Reshaping a minibinder for a Rickettsia toxin

A tyrosine stands on a helix of the target, a RelE/ParE family toxin from a Rickettsia type II toxin-antitoxin system. The site also takes in neighbouring helical surface and a short stretch of strand. The binder is a helical protein of 94 residues. All structures here are computed, and every verdict rests on prediction, not on measured affinity.

Target: MIYITKWIIKFINNAAEKEVQKLTYDLQADFLHLCELLIEFSPHNVGMPHTRNIEDKLWELRLHGKDNIARSIYYLAMDKKIVILHTFIKKTEKTLKTAILIAKTRLKKGFNEKL

Starting binder: SRRERVRRRAKRLVSRAKRRLAEKGIDISDYIERAVERALARSESEELLAAIERAVDARLDGRSEADDELYARFEDHSLLVRLAVRMLIELAAQ

Backbone model:
């Protein structure tokens, strides 16, 4: 068996983590399941219907619960890091545009603080 | 053994959460169980499990504050472990 470095998943900040914690249990369960798939198979080998590329290294997890649909926007960073940027209940397609702006703002802040 | 006793205590908590999930029609018990096993594979497993048990007891007594200190113990654990442990505590305290 060949040992390989696993992908790791982290939240960009406390707000991103709290957004997932506020989901219903079925949505949190789906989040955990899809994150496990990303780690087990690599984010490059997971696609629709579970994930979708938004642009470049920016992706969305497609969460389905009993009564609601949610999305979790993540970024594929260096050193096999998957960074969760923003999680929200999907009500409309306009909701996605606003969510992408939030995610990009958080990413820019996180990157500047690392420098 | 000490590790074996910790494992048995953890299995009891996981079983409580599994029952609550089944009542809700949710089948994610394998992910919770695996996450707990990863968390308890470390050298601090007994101390960590005791902290989880205290958090469950606090919620049963109607106190839901003080989870911040517990989450500090998980800062170097994966996101999956932290979320699964939160779900475990919330479900076991129902």

Each mutant carries replacements in the binder and is compared with the template, the best design up to that point.

Arg86, on the binder's fifth helix, rests against target Gln21. Is the Arg86Ser mutant a poorer binder than the template? Yes, it is predicted to be poorer. No reliable pose emerges; serine may be too short to cover the glutamine.

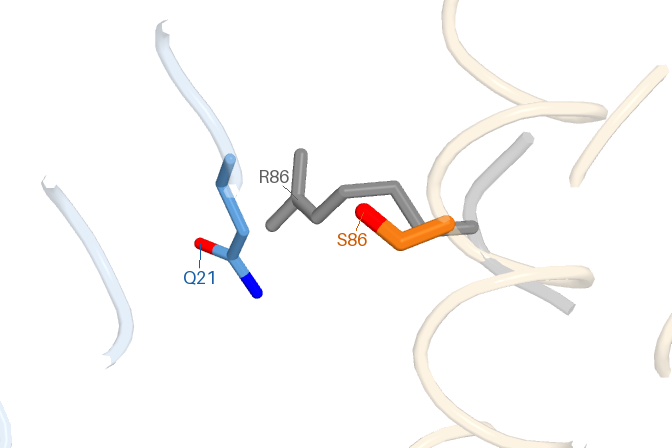
Arg86Ser beside target Gln21, with the old side chain gray, the new one orange and target residues blue. Throughout, dashed lines are the polar contacts of just the one model drawn; only those that persist from model to model count as bonds in the text.

Tyr31, on the second helix, hydrogen-bonds to target His33 and lies against it and Glu36, while Leu80, on the fifth, meets target Leu32, Cys35 and Glu36. Are Tyr31Asp and Leu80Glu together deleterious? No, they are highly advantageous in the prediction, and both enter the template. Asp31 grazes target Ala29, and Glu80 keeps the Leu32 contact. Binder Ile32 gains target Tyr25 and Ala29, and binder Ala35 also reaches Ala29, while binder Ile26, Ile28 and Arg34 lose contacts. The second helix seems to reseat, but neither replacement can be credited alone.

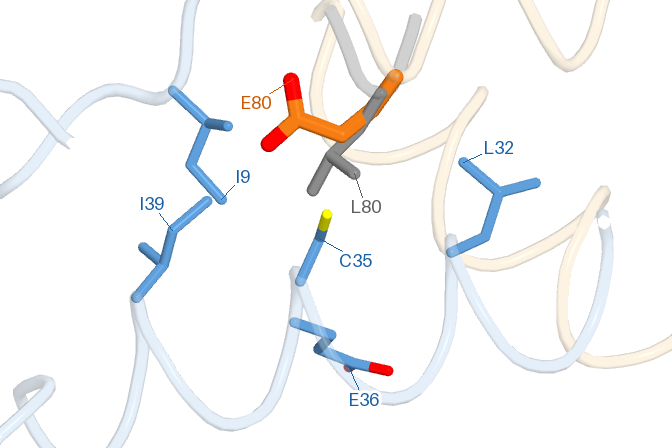
Leu80Glu with target Ile9, Leu32, Cys35, Glu36 and Ile39.

Binder Ala35 now nestles against target Ala29 and Leu32. Would Ala35Glu be a step backward? Yes, predicted binding worsens sharply. The mutant finds no dependable pose, probably because a long, charged side chain cannot fit this close nonpolar contact.

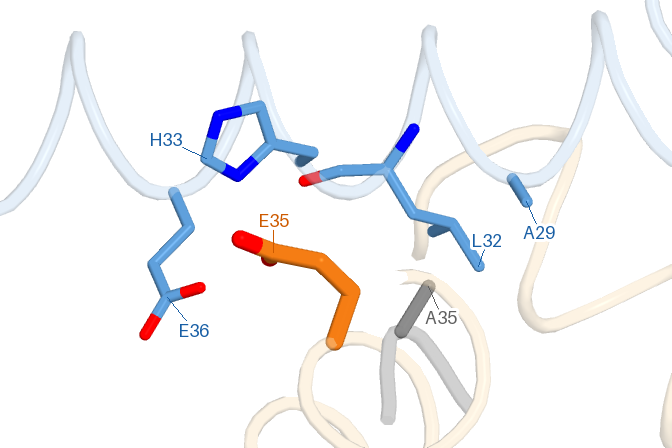
Ala35Glu laid onto the earlier pose, near target Ala29, Leu32, His33 and Glu36.

Arg38 packs and forms a salt bridge with target Glu36, and the terminal Gln94 brushes target Tyr25. Do Arg38Gln and Gln94Lys make a better binder? No, a much worse one is predicted. Its placement is uncertain. Losing the charge pair is a plausible cause, though the lysine may share the blame.

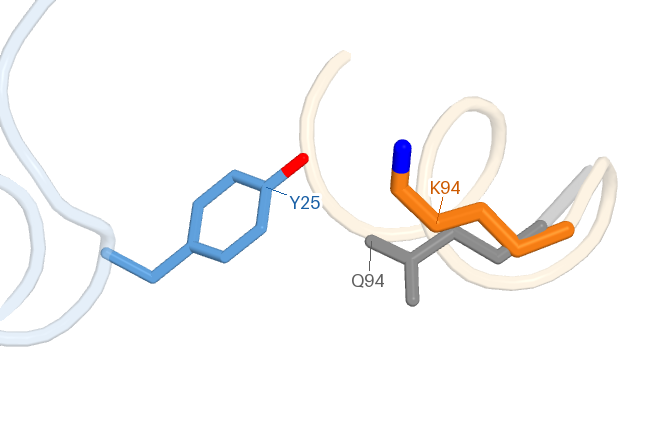
Gln94Lys laid onto the earlier pose, beside target Tyr25.

Leu91, late in the fifth helix, leans on target Tyr25. Is complex formation favoured or disfavoured by Leu91Tyr? Strongly disfavoured, the model says. No convincing pose results, suggesting that a larger ring with a polar tip fits here less well than a compact aliphatic group.

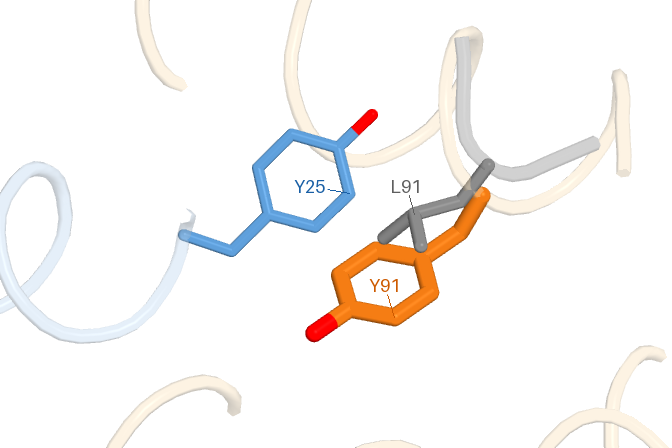
Leu91Tyr next to target Tyr25.

On the same helix, Leu79 touches target Ile9, Lys10, Phe11 and Phe31, and Leu83 touches target Val20, Phe31 and Leu32. Is it true that Leu79His with Leu83Phe would leave binding unaffected? No, it is expected to drop steeply. The binder cannot be placed with confidence. The rings may crowd this largely hydrophobic surface, though their effects are not separable here.

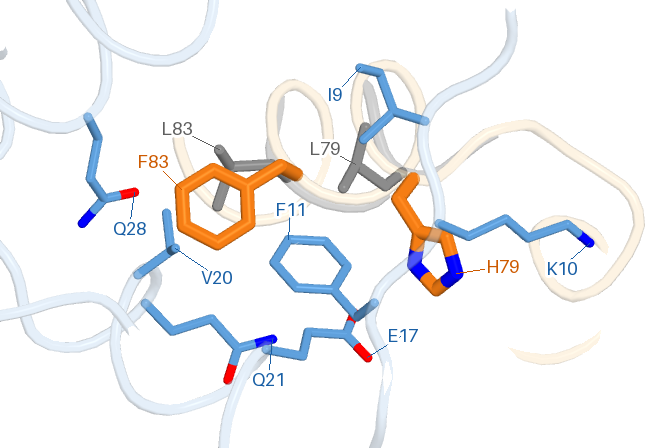
Leu79His and Leu83Phe among target Ile9, Lys10, Phe11, Val20 and Gln21.

Leu48, on the third helix, has no lasting contact with the target. Is Leu48Glu a poorer binder than the template? No, it is predicted to be better, and becomes the template. Glu48 also stays off the target, while binder Arg42 takes over the salt bridge to target Glu36 from Arg38. The effect is presumably indirect, and the contacts do not explain it.

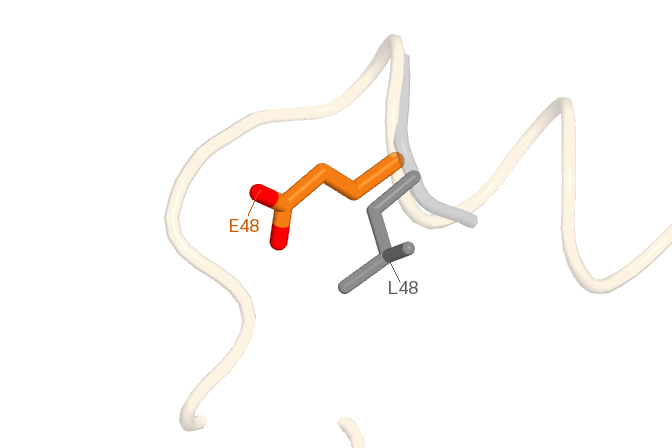
Leu48Glu, with no target residue close enough to draw.

Asp31 only skims target Ala29, and Arg86 still meets target Gln21. Is combining Asp31Arg with Arg86Asn deleterious? Yes, severely so in the model. Arg31 makes a salt bridge to target Asp30 and Asn86 retains Gln21, but binder Ile32 leaves target Ala29, Arg42 leaves target Ile39, and Glu90 loses its hydrogen bond to target Tyr25. Either replacement could be responsible; a new salt bridge is no guarantee of improvement.

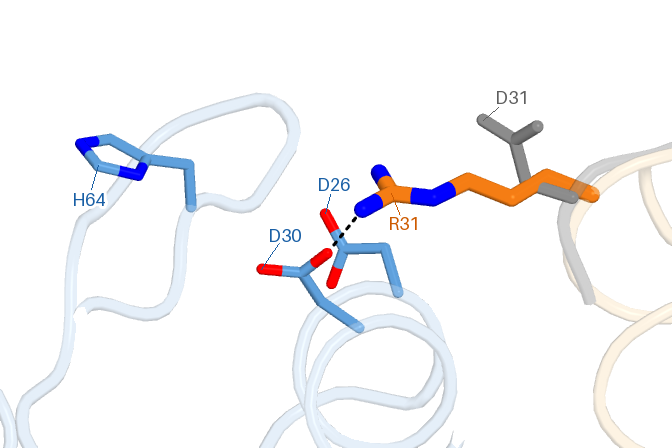
Asp31Arg near target Asp26, Asp30 and His64.

Would Leu91Arg, which changes the leucine lying against target Tyr25, be a step backward? Yes, a long one for predicted binding. No trustworthy pose is found. Taken with the tyrosine mutant, this suggests that the position prefers a moderately sized, wholly nonpolar side chain.

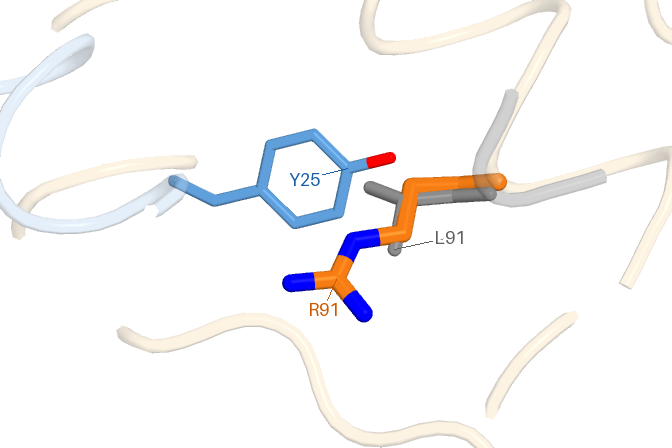
Leu91Arg laid onto the earlier pose, beside target Tyr25.

Binder Ile32, on the second helix, touches target Tyr25, Asp26 and Ala29. Does Ile32Leu make a better binder? No, the prediction is for a far worse one. The leucine keeps only Ala29, although binder Met87 gains target Leu32. The isomers are similarly hydrophobic, so shape probably matters, with isoleucine's branch near the backbone helping it meet Tyr25.

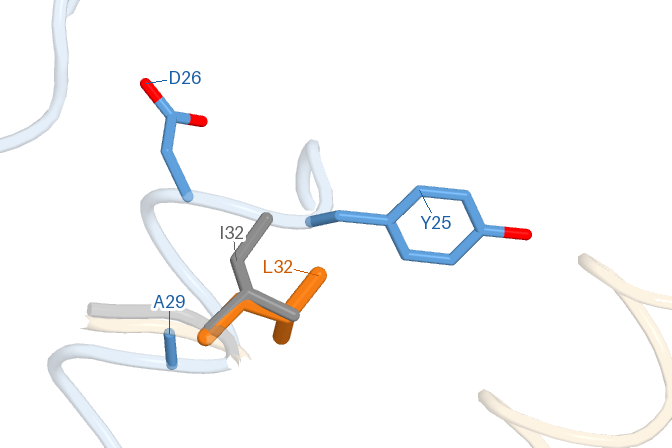
Ile32Leu with target Tyr25, Asp26 and Ala29.

Met87, on the fifth helix, lies against target Tyr25 and Gln28. Is complex formation favoured or disfavoured by Met87Ile? Neither; the computed result is about the same, and the template keeps methionine. Isoleucine touches the same residues, so either nonpolar shape appears to serve.

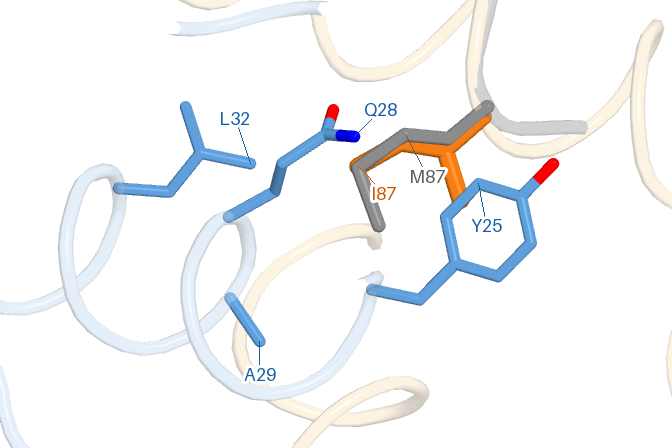
Met87Ile among target Tyr25, Gln28, Ala29 and Leu32.

Leu83 sits on the hydrophobic patch of target Val20, Phe31 and Leu32. Is it true that Leu83Gly would leave binding unaffected? No, modelled binding falls heavily. The pose becomes unreliable. Glycine probably leaves the patch unfilled and may also loosen the helix.

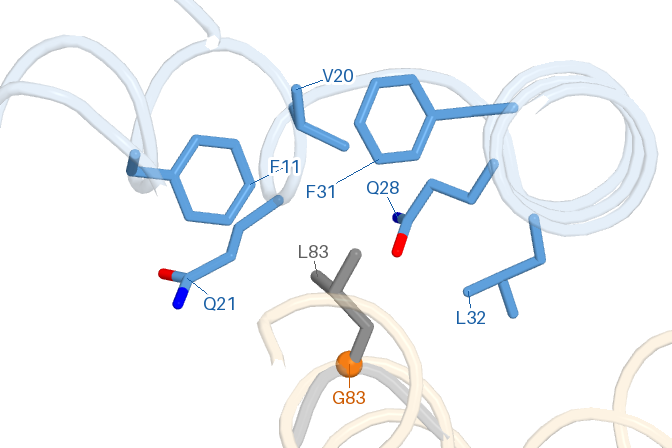
Leu83Gly laid onto the earlier pose, facing target Val20, Phe31 and Leu32.

Leu79, at the start of the fifth helix, covers target Ile9, Lys10, Phe11 and Phe31. Is Leu79Pro a poorer binder than the template? No, it is predicted to be roughly equivalent, and is not kept. Proline holds Ile9 and Phe11. Binder Arg42 gains a salt bridge to target Glu40 and Leu83 reaches target Gln21, while Glu80 leaves target Leu32. Proline often suits a helix's first turn, and leucine's bulk seems dispensable.

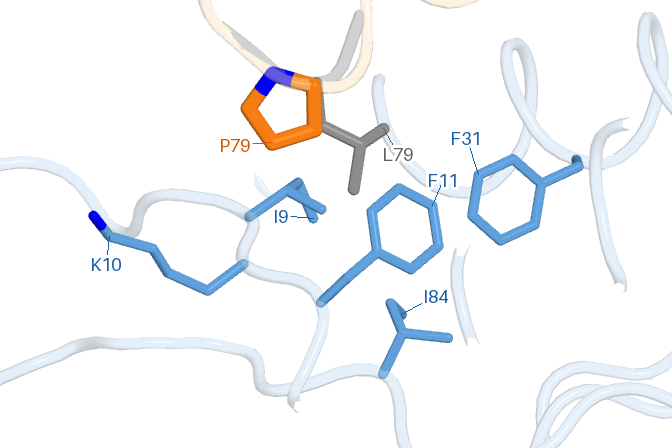
Leu79Pro with target Ile9, Lys10, Phe11 and Phe31.

Is Leu83Phe alone, at the contact with target Val20, Phe31 and Leu32, deleterious? Yes, the predicted harm is large. The ring adds target Phe11, Gln21 and Gln28 but loses Phe31. Binder Glu80 gains target Ile39, while Ala35, Arg42 and Met87 each give up a contact. Given the glycine result, the patch seems sized for leucine, and this ring may account for the earlier pairing with Leu79His too.

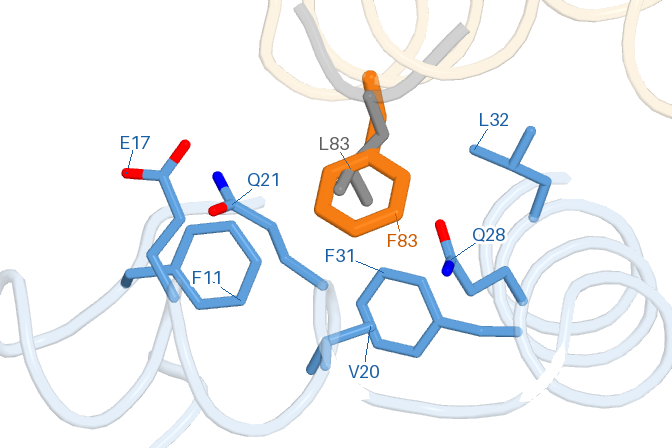
Leu83Phe among target Phe11, Val20, Gln21, Gln28, Phe31 and Leu32.

Arg42, on the second helix, bridges to target Glu36 and touches Ile39, though it lies near the like charge of target Lys6. Would Arg42Ser be a step backward? Yes, predicted binding is much worse. No firm pose remains. The lost salt bridge and packing likely outweigh any relief from repulsion.

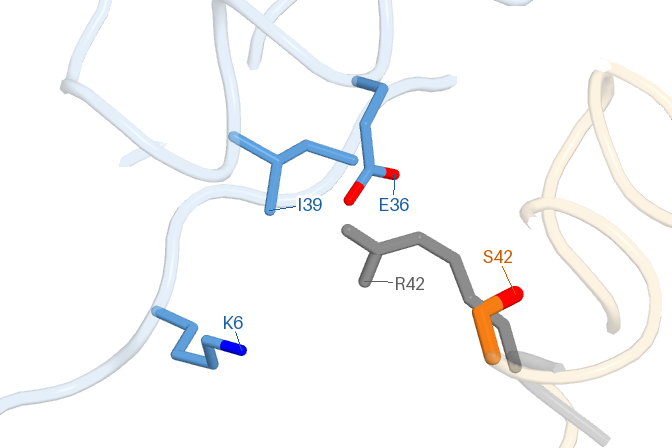
Arg42Ser laid onto the earlier pose, near target Lys6, Glu36 and Ile39.

Does Leu79Ala, which trims the side chain touching target Ile9, Lys10, Phe11 and Phe31, make a better binder? Yes, it is predicted to, and it becomes the template. Alanine gives up only Phe31, and its backbone hydrogen-bonds to that of Ile9. In the preceding binder loop, Asp76 gains a backbone hydrogen bond with target Lys10, and Ser78 bonds to the Ile9 backbone. Binder Glu80 moves from target Leu32 to Cys35, and Met87 and Glu90 release target Tyr25. A small side chain probably lets the loop approach the strand, while alanine retains the backbone NH that proline lacks.

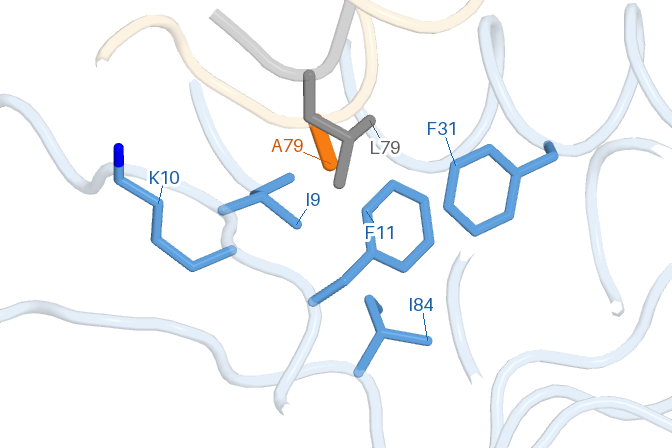
Leu79Ala with target Ile9, Lys10, Phe11 and Phe31.

The best design overall carries Tyr31Asp, Leu48Glu, Leu79Ala and Leu80Glu. It is predicted to bind far better than the starting binder, with a confidently modelled interface.

Final binder: SRRERVRRRAKRLVSRAKRRLAEKGIDISDDIERAVERALARSESEEELAAIERAVDARLDGRSEADDELYARFEDHSAEVRLAVRMLIELAAQ

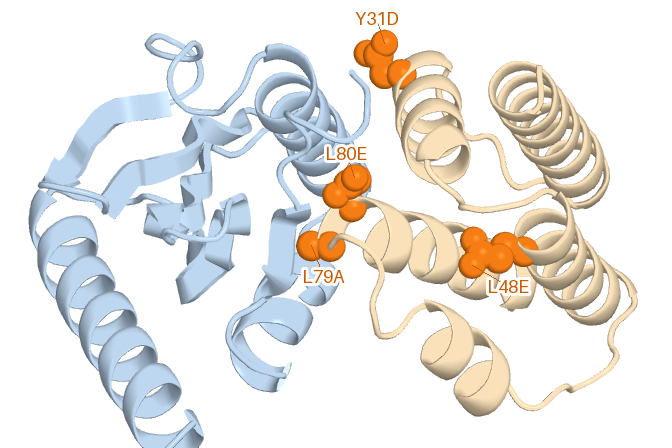
The final complex, with the target pale blue, the binder pale orange and side chains that differ from the start as orange spheres.

What does this target want from a binder? The predictions favour fitted nonpolar side chains: binder Ile32 and Leu91 against target Tyr25, Leu83 on target Val20, Phe31 and Leu32, methionine or isoleucine at binder position 87, and a small Ala35 against target Ala29 and Leu32. They favour alanine at binder position 79, where backbone can meet the target strand at Ile9 and Lys10.

Around this core, they favour arginines: binder Arg38 and Arg42 facing target Glu36 and Glu40, and Arg86 on target Gln21, with the untested Arg82 pairing with target Glu17. Binder Asp31 and Glu80 are supported only as a pair, and Glu48 helps from outside the interface. The predictions argue against charge at binder positions 35 and 91, aromatic rings at 83 and 91, glycine at 83, leucine at 32, and cutting Arg42 or Arg86 down to serine.